The problem at this site is a greasy surface ringed by acid. The target is a SpoIIAA-like protein from Ohtaekwangia, possibly one domain of it. Its Tyr29, Ile67, Met69, Ile100, Phe101 and Met104 offer oily and aromatic surface, while Glu9, Asp34, Glu66, Glu70, Glu98 and Glu107 surround them with negative charge. A binder must cover the first group without leaving its own acids facing the second.

All structures and outcomes here are computed, not measured, and whether any of these designs really binds is unknown.

Target sequence: MITRLHTVEGITLDFDSSVPYLLATYTGYATSQDFRSHCEFGITCVRQKVAEHGKVAWLTDLRKSEIFMEDDVKWTNEYWNVQVYESGLRYFALVMAENIFAAMNVEEFMEEHKRRKEPLVIKLFSDMESAAAWCREMLAV

Starting binder sequence: SILKDDENMTAEERLARNAAILAQQMPEIAESIENLEAAIADLKEAIESGEASDEEIERKAEKVVDLYDSILYMFEQAEYVVELMKKDLQ

Computed backbone of the complex, before any changes:
Amino acid sequence: MITRLHTVEGITLDFDSSVPYLLATYTGYATSQDFRSHCEFGITCVRQKVAEHGKVAWLTDLRKSEIFMEDDVKWTNEYWNVQVYESGLRYFALVMAENIFAAMNVEEFMEEHKRRKEPLVIKLFSDMESAAAWCREMLAV
Amino acid sequence: SILKDDENMTAEERLARNAAILAQQMPEIAESIENLEAAIADLKEAIESGEASDEEIERKAEKVVDLYDSILYMFEQAEYVVELMKKDLQ
């Protein structure tokens, strides 16, 4: 069953109970305020879904995303990734952006995550089907 | 990686890669400028109507500022690509 949990301009958050995963879908430009508001709400959703289902994955669909500000990318690495891990998230899938600026943001994000050696597992995919399959596989164990 | 150089790349190969990146960057910047123009018009209309709350006006103004800052950041990223091209032209 798929449930819409949250919407800001440019970002929707859905829950798919069959995996289970939280799906963030980006469509166009999101202001820094809306981006961070979505992310903060997402932390509460991770905590709730882990409590209810014992586990949850996170899937971010960036295919139609536009640029993120440098400080927001840093904030995500330094704060959000830590907070969701502390809330019980273990697996975070990203589907690569088509927009060149957003794609460069994703590369920076992934490189910084690798450098930080955090326990959260983040993996980048070229398509939604592969990302969703990975989420199912990781949570099945 | 988008900007990763192979140590065996020629200057011509790097110029071709960087020109292709710029060709992708410029339409996105142009679209963002159009979005900024629309956001400015939207803010102006909200203020002139006299019907928008202070919170609505503040939110629309924040969008204008954020879009402007994102365009500046896009040009910074494009400038880095141009600097790589300048390096190959020496």

The starting binder, a minibinder of 90 residues, meets the site in three places. Near its start, a loop lays Ile2 and Leu3 against the target helix that holds Ile100, Met104 and Glu107. Helix 1 brings Gln24, Gln25, Glu28 and Ile29 to the stretch from Asn99 to Phe101. Helix 2 sets Lys63, Asp66, Leu67 and Ser70 around target Tyr29 and Thr31, with Tyr73, Met74 and Gln77 reaching toward Ile67, Met69 and Phe101.

## Ile40Thr

This variant replaces Ile40, a helix 1 residue with no steady contact to the target. The substitution swaps an oily side chain for a smaller, polar one. A large predicted loss follows, and the parent sequence stays as it was. Thr40 does not touch the target either, but the modelled interface shifts elsewhere: binder Ile2 loses its backbone hydrogen bond to target Glu107 and its packing on Glu107 and Met104. That weakened loop may account for part of the loss.

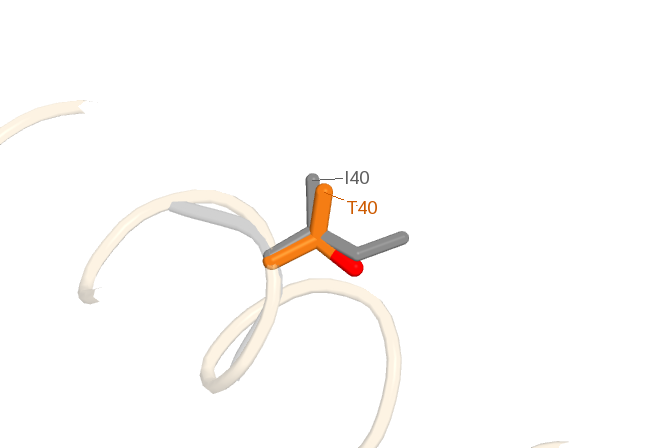
Ile40Thr, with the earlier binder laid onto the new pose: the old side chain is gray and the new one orange, and target residues, blue in these close-ups, are all too far away to be drawn. Each close-up shows one of several predicted models, with close polar atoms joined by dashes; the text goes by what most predictions agree on, which may be fewer bonds.

## Gln25Ala

Gln25 sits on helix 1, where its side chain packs on target Ile100 and Phe101. The substitution cuts it back to a single methyl group. It is predicted to be helpful, a plain gain, and Ala25 enters the parent sequence. Ala25 keeps its packing on Phe101 but gives up Ile100. Its neighbors do more: Gln24 now hydrogen-bonds to the backbone of target Glu98, and Glu28 to the backbone of Ile100. The smaller side chain possibly leaves them room to settle closer.

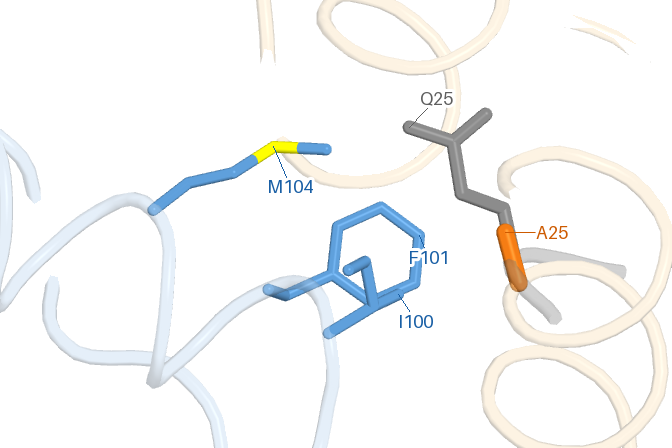
Gln25Ala beside target Ile100, Phe101 and Met104.

## Leu67Met

On helix 2, Leu67 packs on the ring of target Tyr29. The substitution exchanges one oily side chain for another that is longer and unbranched. The result is a plain predicted gain, and Met67 is carried forward. Met67 packs on the same Tyr29 and no other contact changes, so the contact pattern does not explain the improvement. A more flexible side chain may simply fit the ring better.

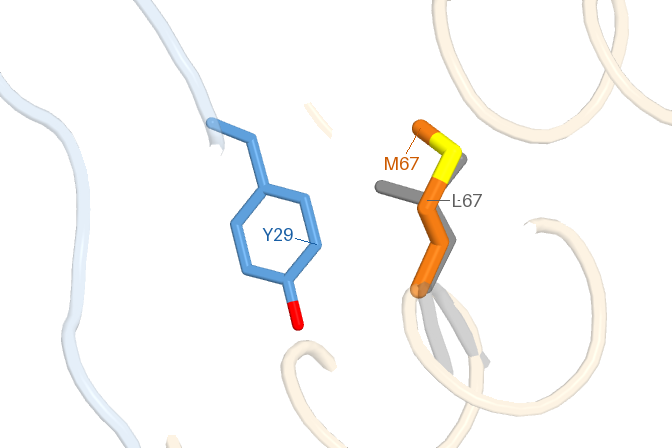
Leu67Met against target Tyr29.

## Glu28Phe

Glu28, on helix 1, hydrogen-bonds to target Asn99 and to the backbone of Ile100, and packs on Asn99, Ile100 and Phe101. Phe replaces this charged side chain with a large aromatic one. The substitution is predicted to be harmful by a wide margin, so Glu28 remains. Phe28 still packs on Asn99 and Phe101, but both of Glu28's hydrogen bonds disappear, as does the one from Gln24 to the backbone of Glu98. Other contacts form, including a salt bridge from binder Arg59 to target Asp34. Oily surface probably cannot replace the lost polar contacts here.

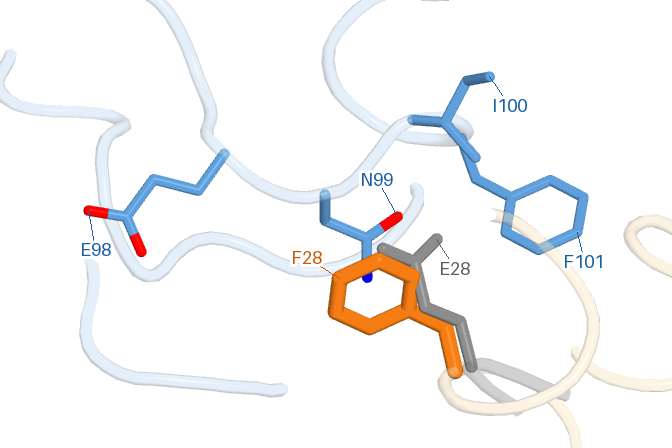
Glu28Phe near target Glu98, Asn99, Ile100 and Phe101.

## Ile21Val

Ile21 lies on helix 1 at the edge of the interface, only grazing target Ile100 and Met104. Val is slightly smaller and just as oily. The variant shows no meaningful predicted change, and the parent sequence is kept. Val21 grazes the same two residues, as might be expected when so little side chain is removed from so light a contact.

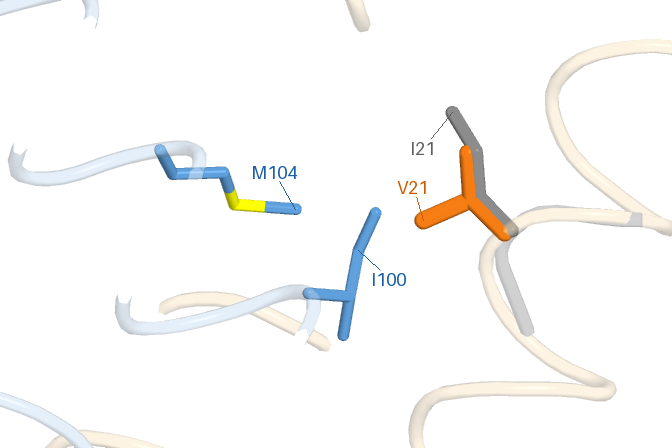
Ile21Val at target Ile100 and Met104.

## Ala19Ser/Ser32Lys/Asn35Met/Asp66Ser

Three of these substitutions fall on helix 1, where Ala19 has no steady target contact and Ser32 and Asn35 lightly brush target Glu66. The fourth is on helix 2: Asp66 hydrogen-bonds to target Tyr29 through both backbone and side chain, hydrogen-bonds to the backbone of Ser32, and packs on Tyr29 and Thr31. Together they bring a large predicted loss, and none is kept. Lys32 does gain a salt bridge with Glu66. Ser66 keeps its bonds to Tyr29 but loses the one to the backbone of target Ser32, along with its packing on Tyr29. The shorter side chain at 66 is a plausible contributor, though the four effects cannot be separated.

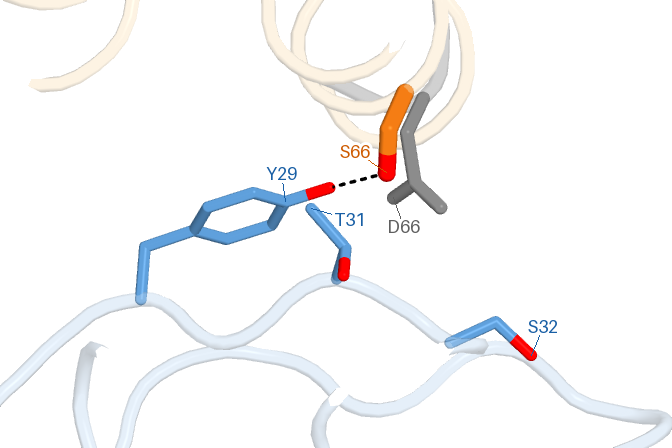
Asp66Ser, one of the four substitutions, beside target Tyr29, Thr31 and Ser32.

## Asp66Glu/Met67Val/Ser70Leu/Met74Phe

All four positions lie on helix 2. Asp66 holds target Tyr29, Thr31 and Ser32 as before, Met67 and Ser70 pack on Tyr29, and Met74 packs on Ile67 and Phe101. The combined variant is a large predicted loss, and the parent sequence is unchanged. The model finds no trustworthy placement for this binder, so no new contacts can be read. Changing the size of four neighboring contact residues at once may disturb the fit, but the blame cannot be assigned to any one of them.

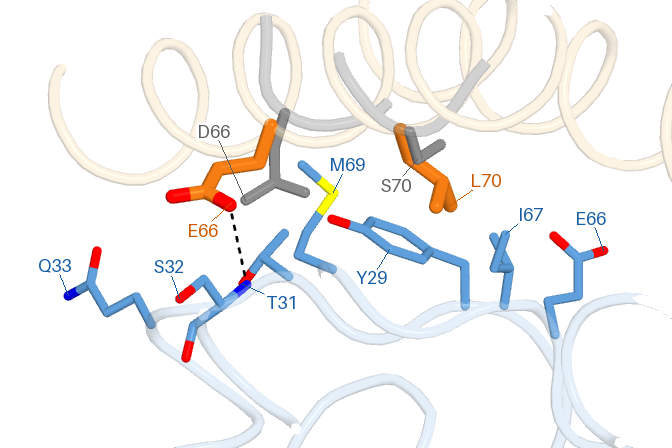
Asp66Glu and Ser70Leu, two of the four substitutions, with target Tyr29, Thr31, Ser32, Gln33, Glu66, Ile67 and Met69.

## Ile21Tyr/Gln24Trp/Asp69Thr/Ser70Trp

Two larger aromatic residues go onto helix 1, at Ile21, which grazes target Ile100 and Met104, and at Gln24, which packs on Ile100 and hydrogen-bonds to the backbone of Glu98. On helix 2, Asp69 barely meets target Met69, and Ser70 packs on Tyr29. The set is predicted to be strongly harmful and is dropped. Yet packing increases: Trp70 alone covers Tyr29, Ala30, Thr31, Ile67 and Met69. Meanwhile the bond from Gln24 is gone, as are Glu28's to Asn99 and Ile2's to Glu107. The bulk may be forcing the binder out of its earlier position, though no single substitution can be singled out.

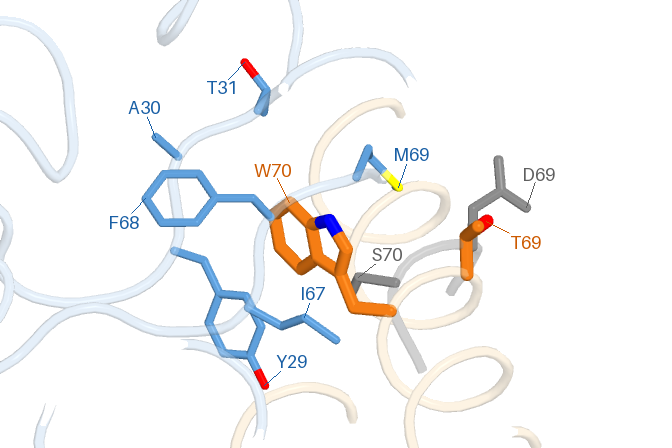
Ser70Trp and Asp69Thr, two of the four substitutions, around target Tyr29, Ala30, Thr31, Ile67, Phe68 and Met69.

## Glu28Lys

Here Glu28, with its hydrogen bonds to target Asn99 and the Ile100 backbone, changes to the opposite charge. A plain predicted loss results, and Glu28 stays. Lys28 forms a salt bridge with target Glu66 and still packs on Asn99 and Phe101, while binder Ser1 and Arg59 pick up polar contacts of their own. Against that, both hydrogen bonds from position 28 vanish, and so does Gln24's to the Glu98 backbone. As with Phe, losing those bonds probably costs more than the new contacts return.

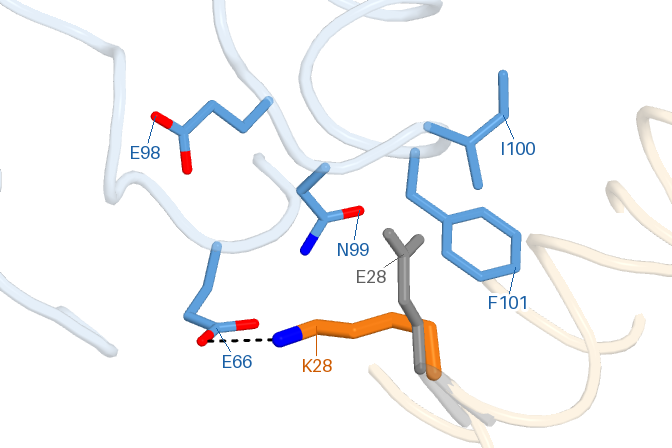
Glu28Lys near target Glu66, Glu98, Asn99, Ile100 and Phe101.

## Asn35Lys

Asn35, further along helix 1, only brushes target Glu66. Lys adds length and a positive charge. The substitution is predicted to be harmless but no improvement, and Asn35 is retained. Lys35 does form a salt bridge with Glu66. Such a bond may add little if, as is common on protein surfaces, both charges must give up water to make it.

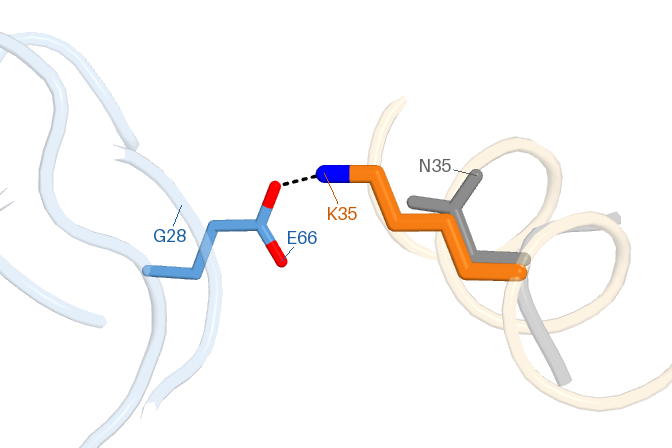
Asn35Lys beside target Gly28 and Glu66.

## Leu36His/Ile57Val/Arg59Lys/Gln77Leu

Leu36 on helix 1 and Ile57 on helix 2 have no steady target contact. Arg59 only skims target Glu9, and Gln77 packs on Phe101, both from helix 2. The four substitutions together give a plain predicted gain, and all of them join the parent sequence. Lys59 forms a salt bridge with target Asp34, and Leu77 packs on Met104 as well as Phe101. An oily side chain suits that oily pair, which may be part of the benefit, but the shares of the four are unknown.

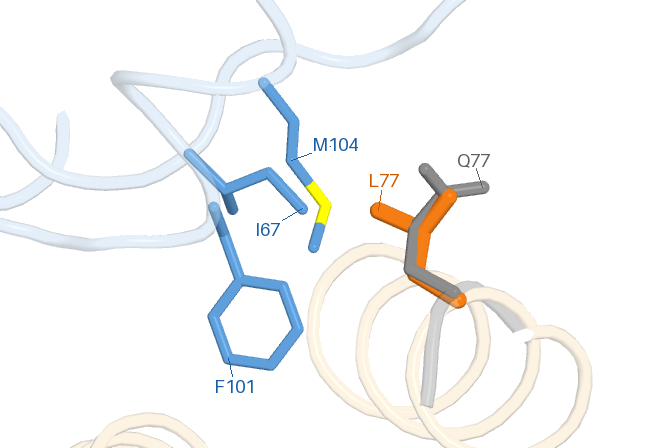
Gln77Leu, one of the four substitutions, with target Ile67, Phe101 and Met104.

## Tyr80Lys

Tyr80, near the end of helix 2, makes no steady contact with the target. The substitution trades an aromatic ring for a flexible positive charge. Predicted binding is essentially unchanged, and Tyr80 is kept. Lys80 does not reach the target either, which fits the neutral result.

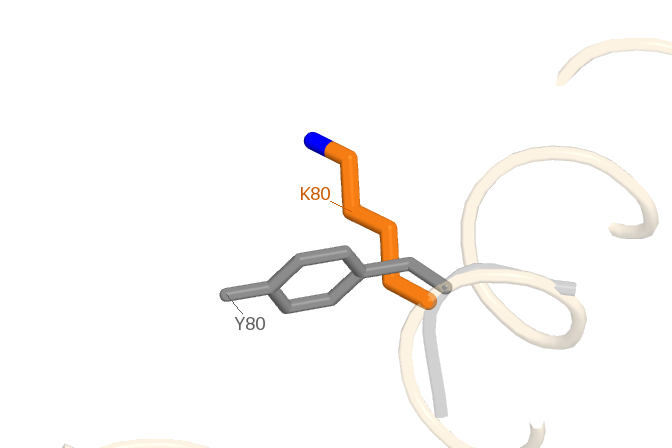
Tyr80Lys, with no target residue close enough to be drawn.

## Ile40Thr on the newer parent sequence

The first substitution returns, now on a background carrying the changes accepted since. Ile40 still lacks a steady target contact. This time the variant is predicted to be harmless, and Ile40 stays in place. The loop near the binder's start keeps its hold, with Ser1 and the backbone of Leu3 adding hydrogen bonds to target Glu107. That differs from the earlier background, where Ile2 lost contacts, and may be why the outcomes differ.

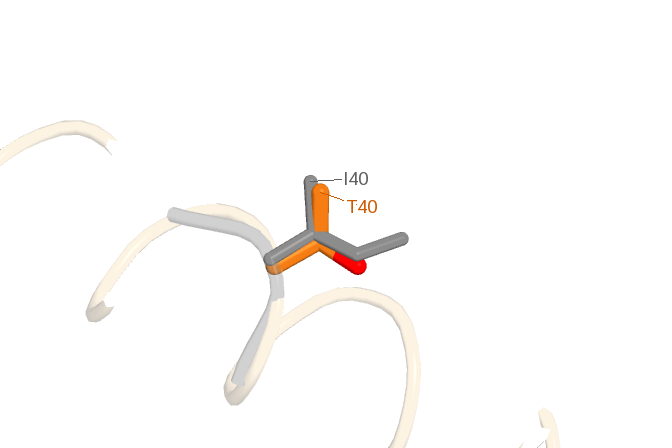
Ile40Thr in the newer background, with no target residue close enough to be drawn.

## Ile2Leu/Ala19Ser/Ala25Gln/Leu77Gln

Ile2 packs on target Ile100, Ala103, Met104 and Glu107, with a backbone hydrogen bond to Glu107. Ala19 has no steady contact, Ala25 packs on Phe101, and Leu77 packs on Phe101 and Met104. Positions 25 and 77 here go back to their starting residues. The combination is a plain predicted loss and is set aside. Leu2 keeps every contact Ile2 had. Gln25 regains Ile100, but Gln77 loses Met104 and Gln24 loses its bond to the Glu98 backbone. The two reversions are likely contributors, though nothing here isolates them.

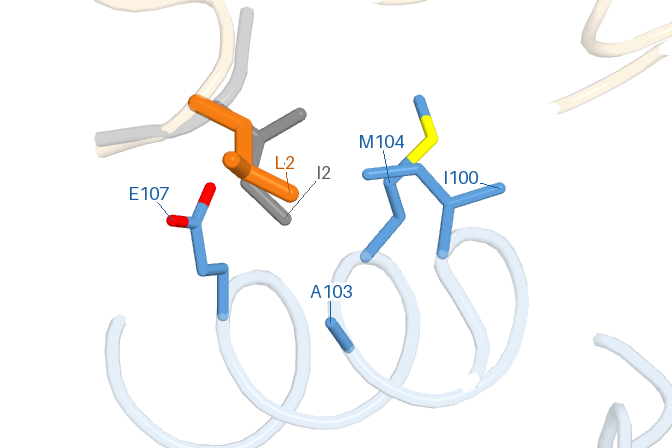
Ile2Leu, one of the four substitutions, against target Ile100, Ala103, Met104 and Glu107.

## Glu62Ile

Glu62, on helix 2, lightly touches target Gln33. Ile removes its charge and makes it oily. The change is predicted to be neutral, and Glu62 remains. Ile62 touches Gln33 just as lightly, while Asp66 loses its side-chain hydrogen bond to Tyr29 but keeps its other contacts. A position this marginal probably has little influence.

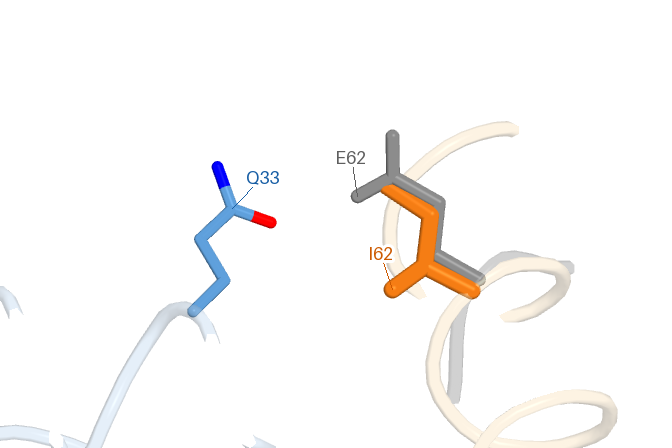
Glu62Ile beside target Gln33.

## Ile47Val

Ile47, toward the end of helix 1, has no steady target contact, and Val trims it slightly while keeping it oily. No real predicted difference appears, and the parent sequence stands. Val47 also stays clear of the target, so a small effect is unsurprising.

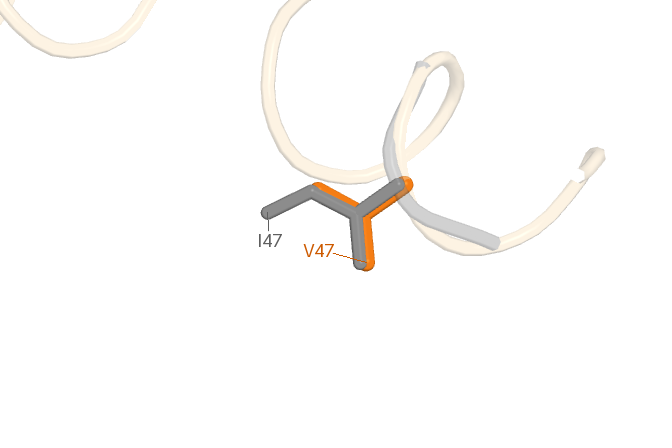
Ile47Val, with no target residue close enough to be drawn.

## The final design

The best design overall carries Gln25Ala, Leu67Met, Leu36His, Ile57Val, Arg59Lys and Gln77Leu. Compared with the starting binder, it is a large predicted gain.

Final binder sequence: SILKDDENMTAEERLARNAAILAQAMPEIAESIENHEAAIADLKEAIESGEASDEEVEKKAEKVVDMYDSILYMFELAEYVVELMKKDLQ

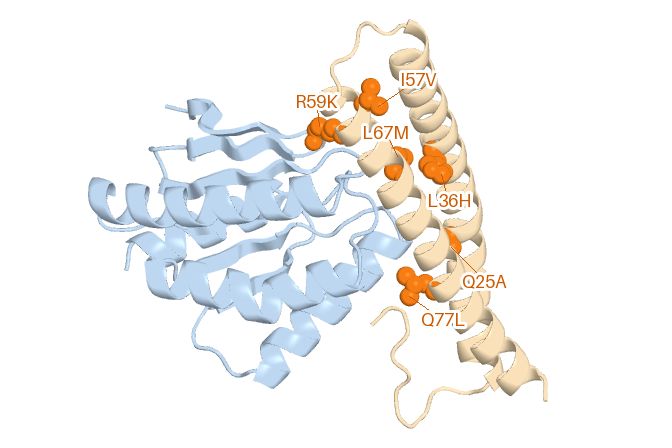
The whole final complex, with the target in pale blue, the binder in pale orange and the side chains that differ from the start as orange spheres.

## What this target wants from a binder

The predictions favor a polar grip beside the oily patch. At position 28, Glu is the residue to keep: Phe and Lys, each tested alone, both lose its hydrogen bonds to target Asn99 and the Ile100 backbone. Gln24, which reaches the Glu98 backbone, looks worth preserving, although its own replacement was tested only in a group. A small residue at 25 is favored next to them.

Against target Tyr29, the predictions favor Met at 67 over Leu. Asp66 and Ser70 are best left alone for now, since every variant that changes them is predicted to do much worse, always alongside other substitutions. Near Phe101 and Met104, an oily residue at 77 appears to suit the surface, again on grouped evidence. Ile2 covers the same helix, and Leu preserves its contacts, but its effect alone is untested.

Lys59 and Lys63 place positive charge near target Asp34 and Glu9, a sensible match for acids, though neither has been tested alone. Pursuing Glu66 with a new Lys is less promising: it brings no gain at 35 and a loss at 28. The main things to avoid are trading established hydrogen bonds for bulk or charge, and changing several contact residues at once.